A nanobody against a bacterial oxidoreductase, substitution by substitution

The starting design was a 117-residue nanobody (VHH), modelled against strands and adjoining loops of a bacterial oxidoreductase. All the structures and binding effects described here were computed, and none was measured.

Target sequence: MLGEGLAGSTGPEEHGALSGGPRHGRPEATNREATMATTHVDLRSMPGTQAATGWAGGHTVTVDRAVGVAGGAGLGFNGGQLLALAIGGCFCNDLHYTAHAMGVILTEVSVSVEVDFIGDPLMATGARLTAQVSALPRDVDIEDLINQAFAVSTVGNSLRRGVHVELAAA

Starting nanobody: QVQLQESGGGLVEAGGSLRLSCLGSGLISSFDLVGWFRQAPGKEREFVASIRTSDGSTNYADSVKGRFTISRDNAKNTVYLQMSSLKPEDTAVYYCAGSKTYYNQVWGQGTQVTVSS

The predicted pose of the binder on its target:
């Protein structure tokens, strides 16, 4: 599961709970993350296993490798699945952000993501996302809504541009 | 284990074309993905193109989009890389790779492509 609002809330820097004016809503005074340009996740080993628990605020995920892969026990997501989940999870939220800005309610959201991996070192070489969406009122242009959400998706845009990743000193 | 062998490399002038072939010692359809990579002297090996064997979906590195085409001929058990509008920066050893799972990959020995200006 992705961290709170990473893709949707940080992509266009939308602030505040509800936006009726400009694209940027006003942040709530009680939002302790009002200056959040940085999302933080911690992971720690699960005792007695090679798996780890990841935390982002009050949300958790378990990571591991498939059963029998270098000692993995299949207790959680592997890295490739997490990348696919980040793409899809960000997009699910972007669909709702887009719908909210349009005054539309989504009644059904189904998203599938496939990511291809090959290389040495192993790396993602492409991803494909498909979506089925239903909304009210029923005269909404669903294809346009999906396209708008895709265009602003933070994770998708970040991957298309590339993101620098480094190993920092403790 | 299926082995992969590249062929079709050579010397070509800028603007020219070459077709590389990747032949499997066994069925190439046994891989989920087949891809082409290249390595120029002093550089890291980089992704060029891939094809998914189940549905023929392809992906390309930005540097080769519109100039290179990956394809598969099941009857000949071969994956091709058609390279067009070649540039000196395309000079590299080209490798074919097949992946059955995340961590089970087979690599060919490589074929040299040299593009003269």

Residues are numbered sequentially along each chain, not by an antibody scheme. The nanobody gathered L33, F37 and S99 around the target's I118, while its W107 lay against target G119 and its Q105 hydrogen-bonded to that glycine's backbone. From CDR2, R52 formed salt bridges with target E114 and D116, D55 and S57 engaged target R128, and N59 hydrogen-bonded to target D116. Framework residue F47 rested on target T125. In CDR3, Y102 covered target F117 and L122, and Y103 reached target V69.

The first mutant was S99A/Y102I, in CDR3, where the serine had rested on target I118 and the tyrosine on target F117 and L122. With this pair present, predicted binding was enhanced, and the mutant became the current lead. A99 still met I118, while I102 kept L122 and let go of F117. Alanine may be a better neighbour for an isoleucine than a polar serine is, but the substitutions came together, so neither can be given the credit.

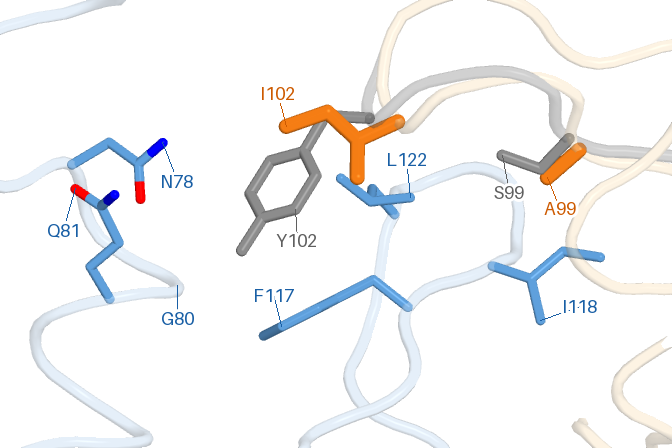
S99A/Y102I near target F117, I118 and L122, with old side chains in gray, new ones in orange and target residues in blue. Throughout, dashed lines are the polar contacts of just the one model drawn; the text follows the consensus of the predictions, so the two can differ.

Next came L33F, in CDR1, where the leucine lay against target D116 and I118. Predicted affinity went sharply down, and the lead was kept. The mutant could not be placed on the target with confidence, so it had no contacts to interpret. A rigid aromatic ring may simply fit badly in the space the leucine occupied.

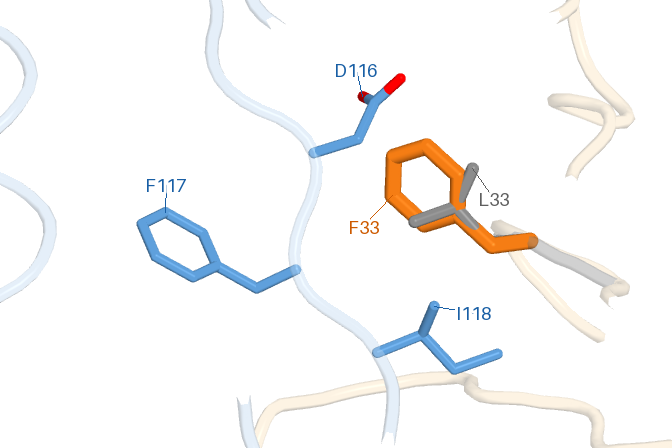
L33F laid onto the earlier design's pose, beside target D116, F117 and I118.

G35K/A99L changed two positions facing target I118, which the CDR1 glycine only grazed and the alanine packed against. The computed consequence was far worse binding than the lead's. No reliable pose emerged. Both substitutions add bulk, and lysine also brings a charge that is costly to bury, so crowding around I118 is a reasonable guess, though either could be responsible.

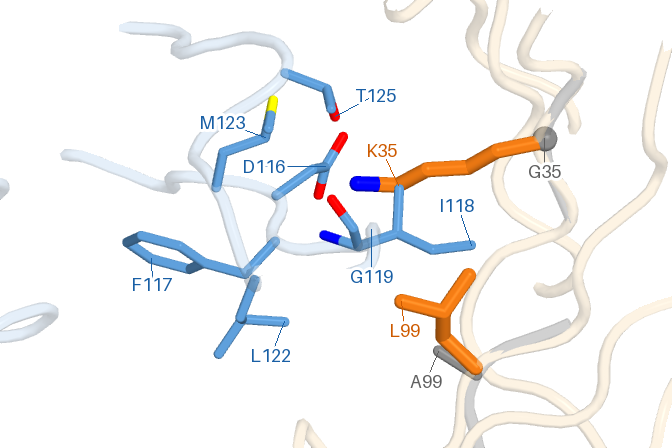
G35K/A99L superimposed on the earlier pose, with target I118, G119 and their neighbours.

N59H/Q105S altered polar residues in different loops. The binder's N59 had hydrogen-bonded to target D116 and touched T125 and G126, while its Q105 had held the backbone of target G119. In the presence of these substitutions, modelled binding was greatly diminished, and they were dropped. The complex had no dependable arrangement. Serine may be too short to reach the backbone as glutamine did, but its effect cannot be separated from the histidine's.

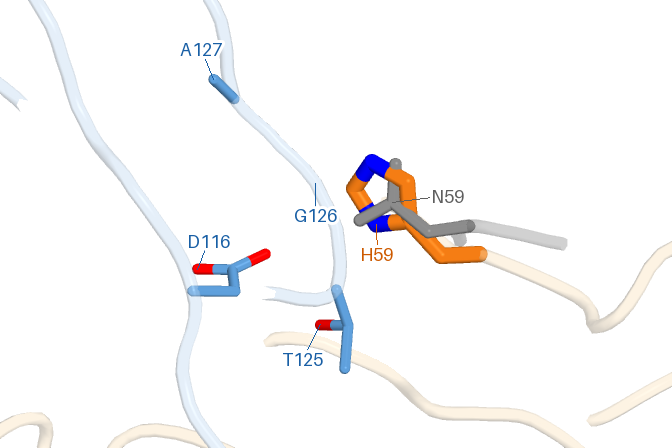
The N59H substitution near target D116, T125, G126 and A127.

T58A trimmed a CDR2 residue that had no consistent contact with the target. Predicted affinity was essentially flat, and the lead kept its threonine. The alanine made no lasting contact either, which suggests that this side chain contributed little to the interface, despite lying between residues that did.

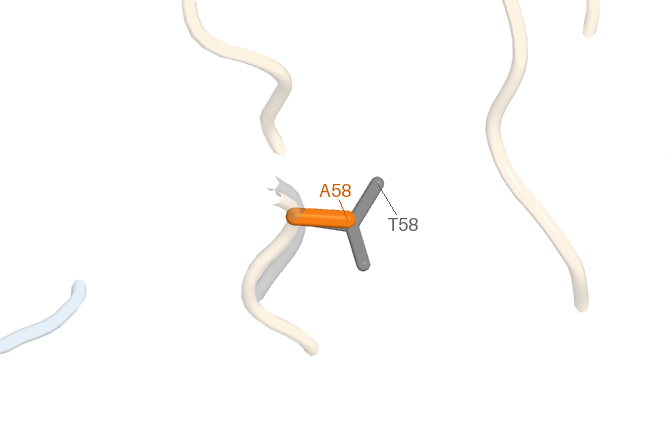
T58A, with no target residue close enough to be drawn.

Next door, S57W replaced the serine that had hydrogen-bonded to target R128. The predicted result was improved binding, and this mutant, now carrying S57W/S99A/Y102I, became the current lead. The tryptophan spread across target D116, G126, A127 and R128, while the binder's N59 lost its hydrogen bond to D116. An indole can lie over the exposed backbone at a glycine and along an arginine side chain, and that broad contact probably outweighed the hydrogen bonds given up.

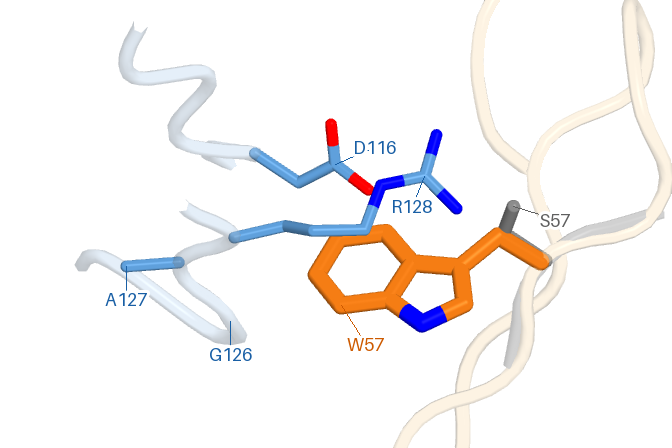
S57W beside target D116, G126, A127 and R128.

D32K reversed the charge of a CDR1 residue that did not regularly meet the target. With lysine there, computed binding appeared unaffected, and the substitution was not carried forward. K32 also stayed clear of the interface. Although the target site includes acidic residues, this position was presumably too far from them for its charge to matter.

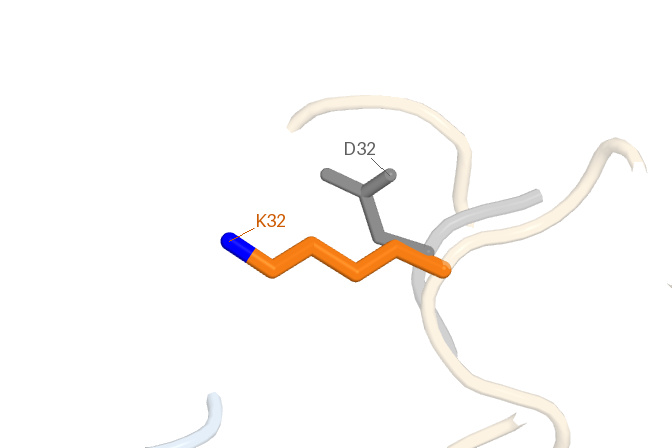
D32K, with no target residue near enough to appear.

G35M/A99V put uncharged, hydrophobic side chains where the binder's glycine had brushed target I118 and its alanine had rested on it. Expected affinity fell far below the lead's. No trustworthy placement was found. Since this pair fared badly without any added charge, size looks like the problem it shared with G35K/A99L, although neither mutant showed which position mattered more.

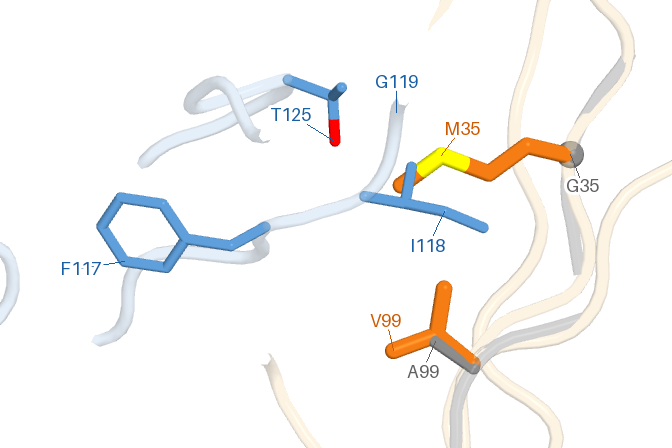
G35M/A99V laid onto the earlier pose, near target F117, I118, G119 and T125.

L33I/N59F changed the leucine lying on target D116 and I118 and the asparagine lying on target T125 and G126. For this pair, the prediction was weaker binding, so the lead stood. I33 kept the leucine's partners and added target F117, and F59 kept the asparagine's. The binder's D55, however, now sat close to target E114. Repulsion between those acids may have contributed, as may a poorer fit of either new side chain. Touching more of the target was evidently not enough.

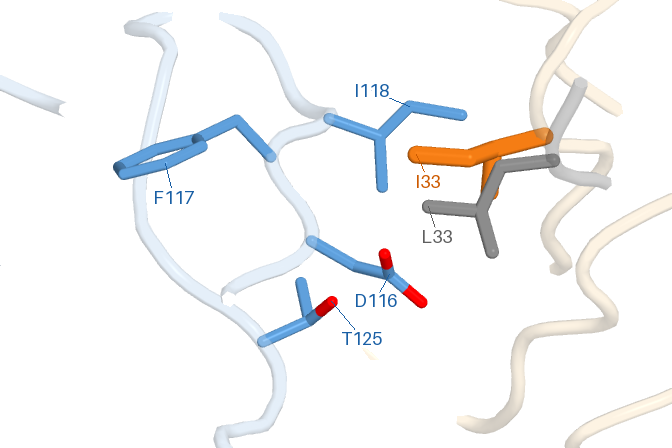
The L33I substitution among target D116, F117, I118 and T125.

F31L/W57S combined a change at a CDR1 position that had no stable target contact with removal of the tryptophan covering target D116 and G126 through R128. With both in place, predicted binding was diminished, and neither was kept. L31 remained out of contact, and the restored serine only skimmed R128. The binder's N59 regained its hydrogen bond to D116, but that apparently did not make up for the lost tryptophan packing, the likeliest cause of the decline.

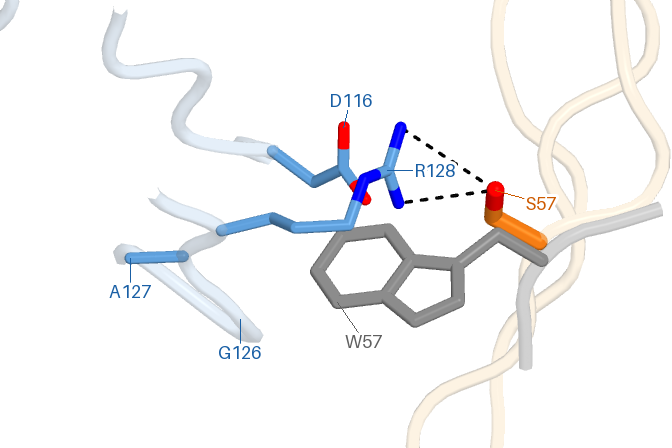
The W57S substitution facing target D116, G126, A127 and R128.

L33F was then tried on the tryptophan-bearing lead, again replacing the leucine against target D116 and I118. Modelled affinity dropped steeply. This time there was a pose to inspect, and F33 touched the same residues as the leucine had. Elsewhere, the binder's R52 gained packing on target E114 and its W107 lost contact with target D120. Those shifts hardly explain so large a loss, though they would fit a ring that nudged the nanobody out of its seat.

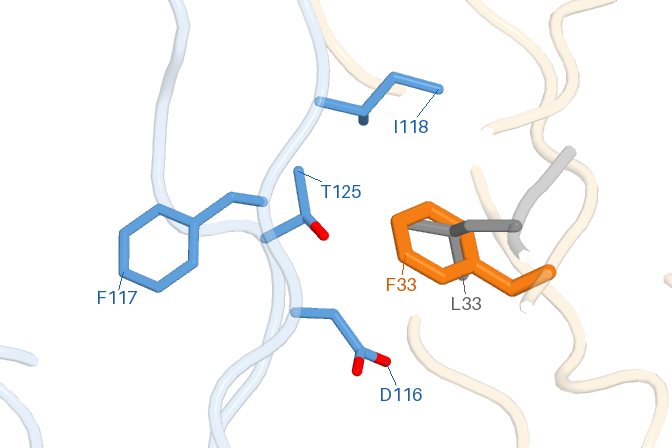
L33F beside target D116, F117, I118 and T125.

R52T/Q105Y replaced the arginine that bridged to target E114 and D116, close to the like-charged target R128, and the glutamine bonded to the backbone of target G119. The effect on computed binding was a severe worsening, and the lead was unchanged. The mutant had no convincing pose. Threonine cannot form those salt bridges, and tyrosine is unlikely to reproduce the glutamine's geometry, so either change could have done the damage.

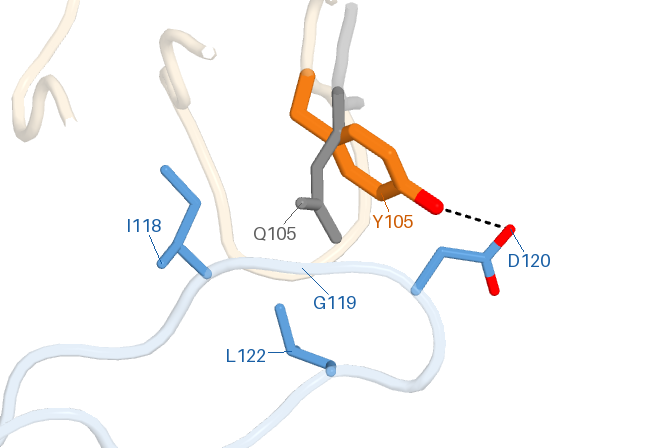
The Q105Y substitution near target I118, G119, D120 and L122.

N59L, on its own, put a hydrophobic residue of similar size in place of the asparagine resting on target T125 and G126. In its presence, predicted binding was weaker than the lead's. L59 touched only G126, and the binder's W57 lost its own contact with that glycine. New packing appeared, from binder R52 to target E114 and D116 and from binder A97 to target I118, without rescuing the mutant. The flat, polar amide may fit beside the tryptophan better than a branched hydrocarbon does, even without its hydrogen bond to D116.

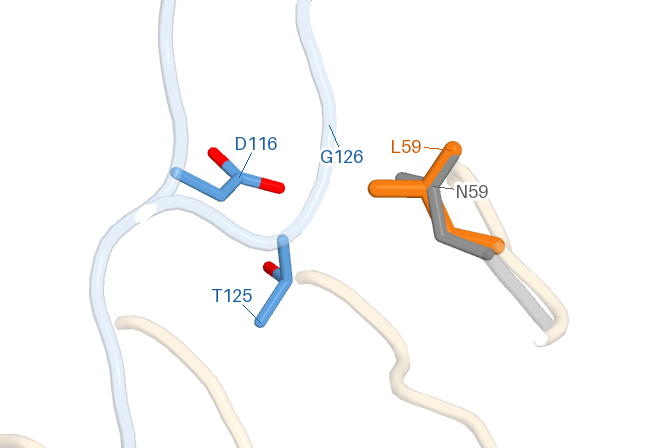
N59L with target D116, T125 and G126.

A99Y placed a large aromatic residue where the CDR3 alanine met target I118. Predicted affinity was far down, and the alanine stayed. The tyrosine reached target I118, G119 and L122 and hydrogen-bonded to the G119 backbone, and the binder's F47 gained contact with I118. But the binder's Q105 lost its bond to G119, and L33 came off I118. The ring seems to have made its contacts by displacing established ones, consistent with the poor showing of the pairs that included leucine or valine here.

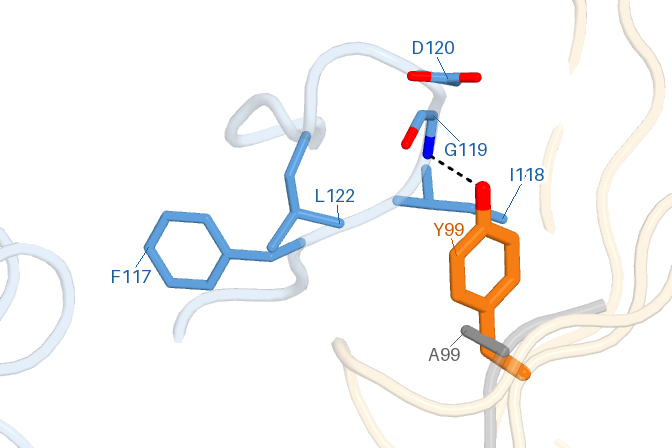
A99Y beside target F117, I118, G119, D120 and L122.

R52D/I102S reversed the charge that paired with target E114 and D116 and shrank the CDR3 residue lying on target L122. The modelled consequence was worse binding, and the pair was set aside. D52 found a salt bridge with target R128 but sat near the like-charged D116, while S102 still touched L122. Trading attraction to the target's acids for repulsion probably cost more than the new bridge returned, though serine's smaller, more polar surface may share the blame.

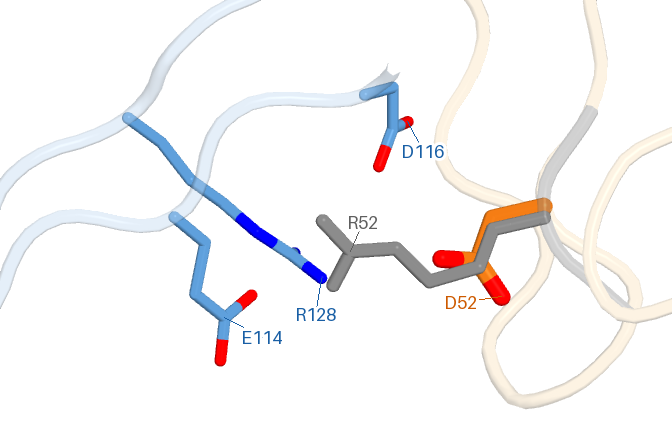
The R52D substitution near target E114, D116 and R128.

W57N put a small amide in place of the indole lying across target D116, G126, A127 and R128. With asparagine there, expected binding was reduced, and the lead kept its tryptophan. N57 made only a glancing contact with D116. As a single substitution, it supports the inference that this position benefited from broad coverage of the strand, which neither asparagine nor serine supplied.

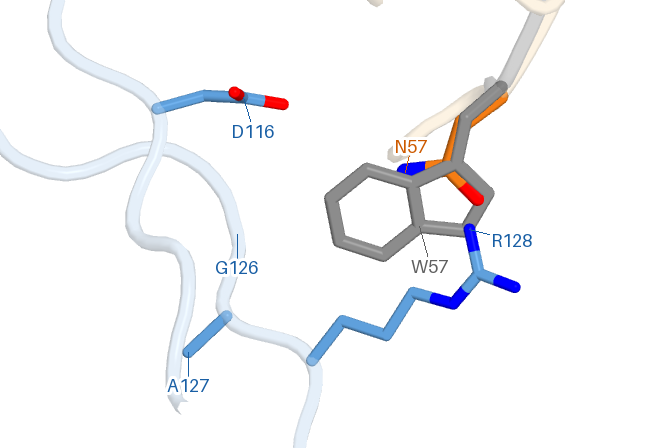
W57N beside target D116, G126, A127 and R128.

The best design overall was S57W/S99A/Y102I. Its predicted binding was far better than the starting nanobody's, and its interface was modelled with moderate confidence.

Final nanobody: QVQLQESGGGLVEAGGSLRLSCLGSGLISSFDLVGWFRQAPGKEREFVASIRTSDGWTNYADSVKGRFTISRDNAKNTVYLQMSSLKPEDTAVYYCAGAKTIYNQVWGQGTQVTVSS

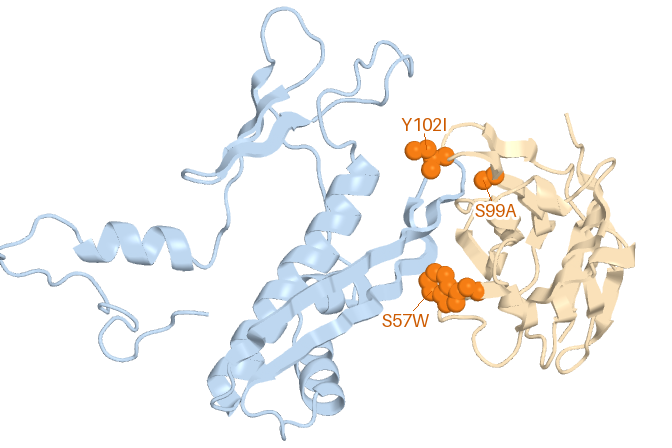
The whole final complex, with the target in pale blue, the nanobody in pale orange and the side chains of S57W/S99A/Y102I as orange spheres.

Taken together, the predictions favor a binder that fits closely around target I118 and G119 and covers the strand from G126 to R128. On the nanobody, that means leucine at 33, a small residue such as alanine at 99, and tryptophan at 57. They also favor keeping asparagine at 59 and, on the evidence of paired substitutions only, arginine at 52 for target E114 and D116 and glutamine at 105 for the G119 backbone. The binder's I102 offers a hydrophobic partner for target L122, though its benefit was never isolated. Its D55 salt bridge to target R128 and its aromatic contacts through F37, F47, Y103 and W107 completed the interface but were never varied.

The predictions argue against phenylalanine at binder position 33, bulk at 99 and possibly 35, small polar residues at 57, and hydrophobic replacements at 59, while the substitutions at 32 and 58, away from the target, made little difference. Added size was favored over the target's G126 to R128 strand and disfavored around its I118, where the fit appeared to be tight already.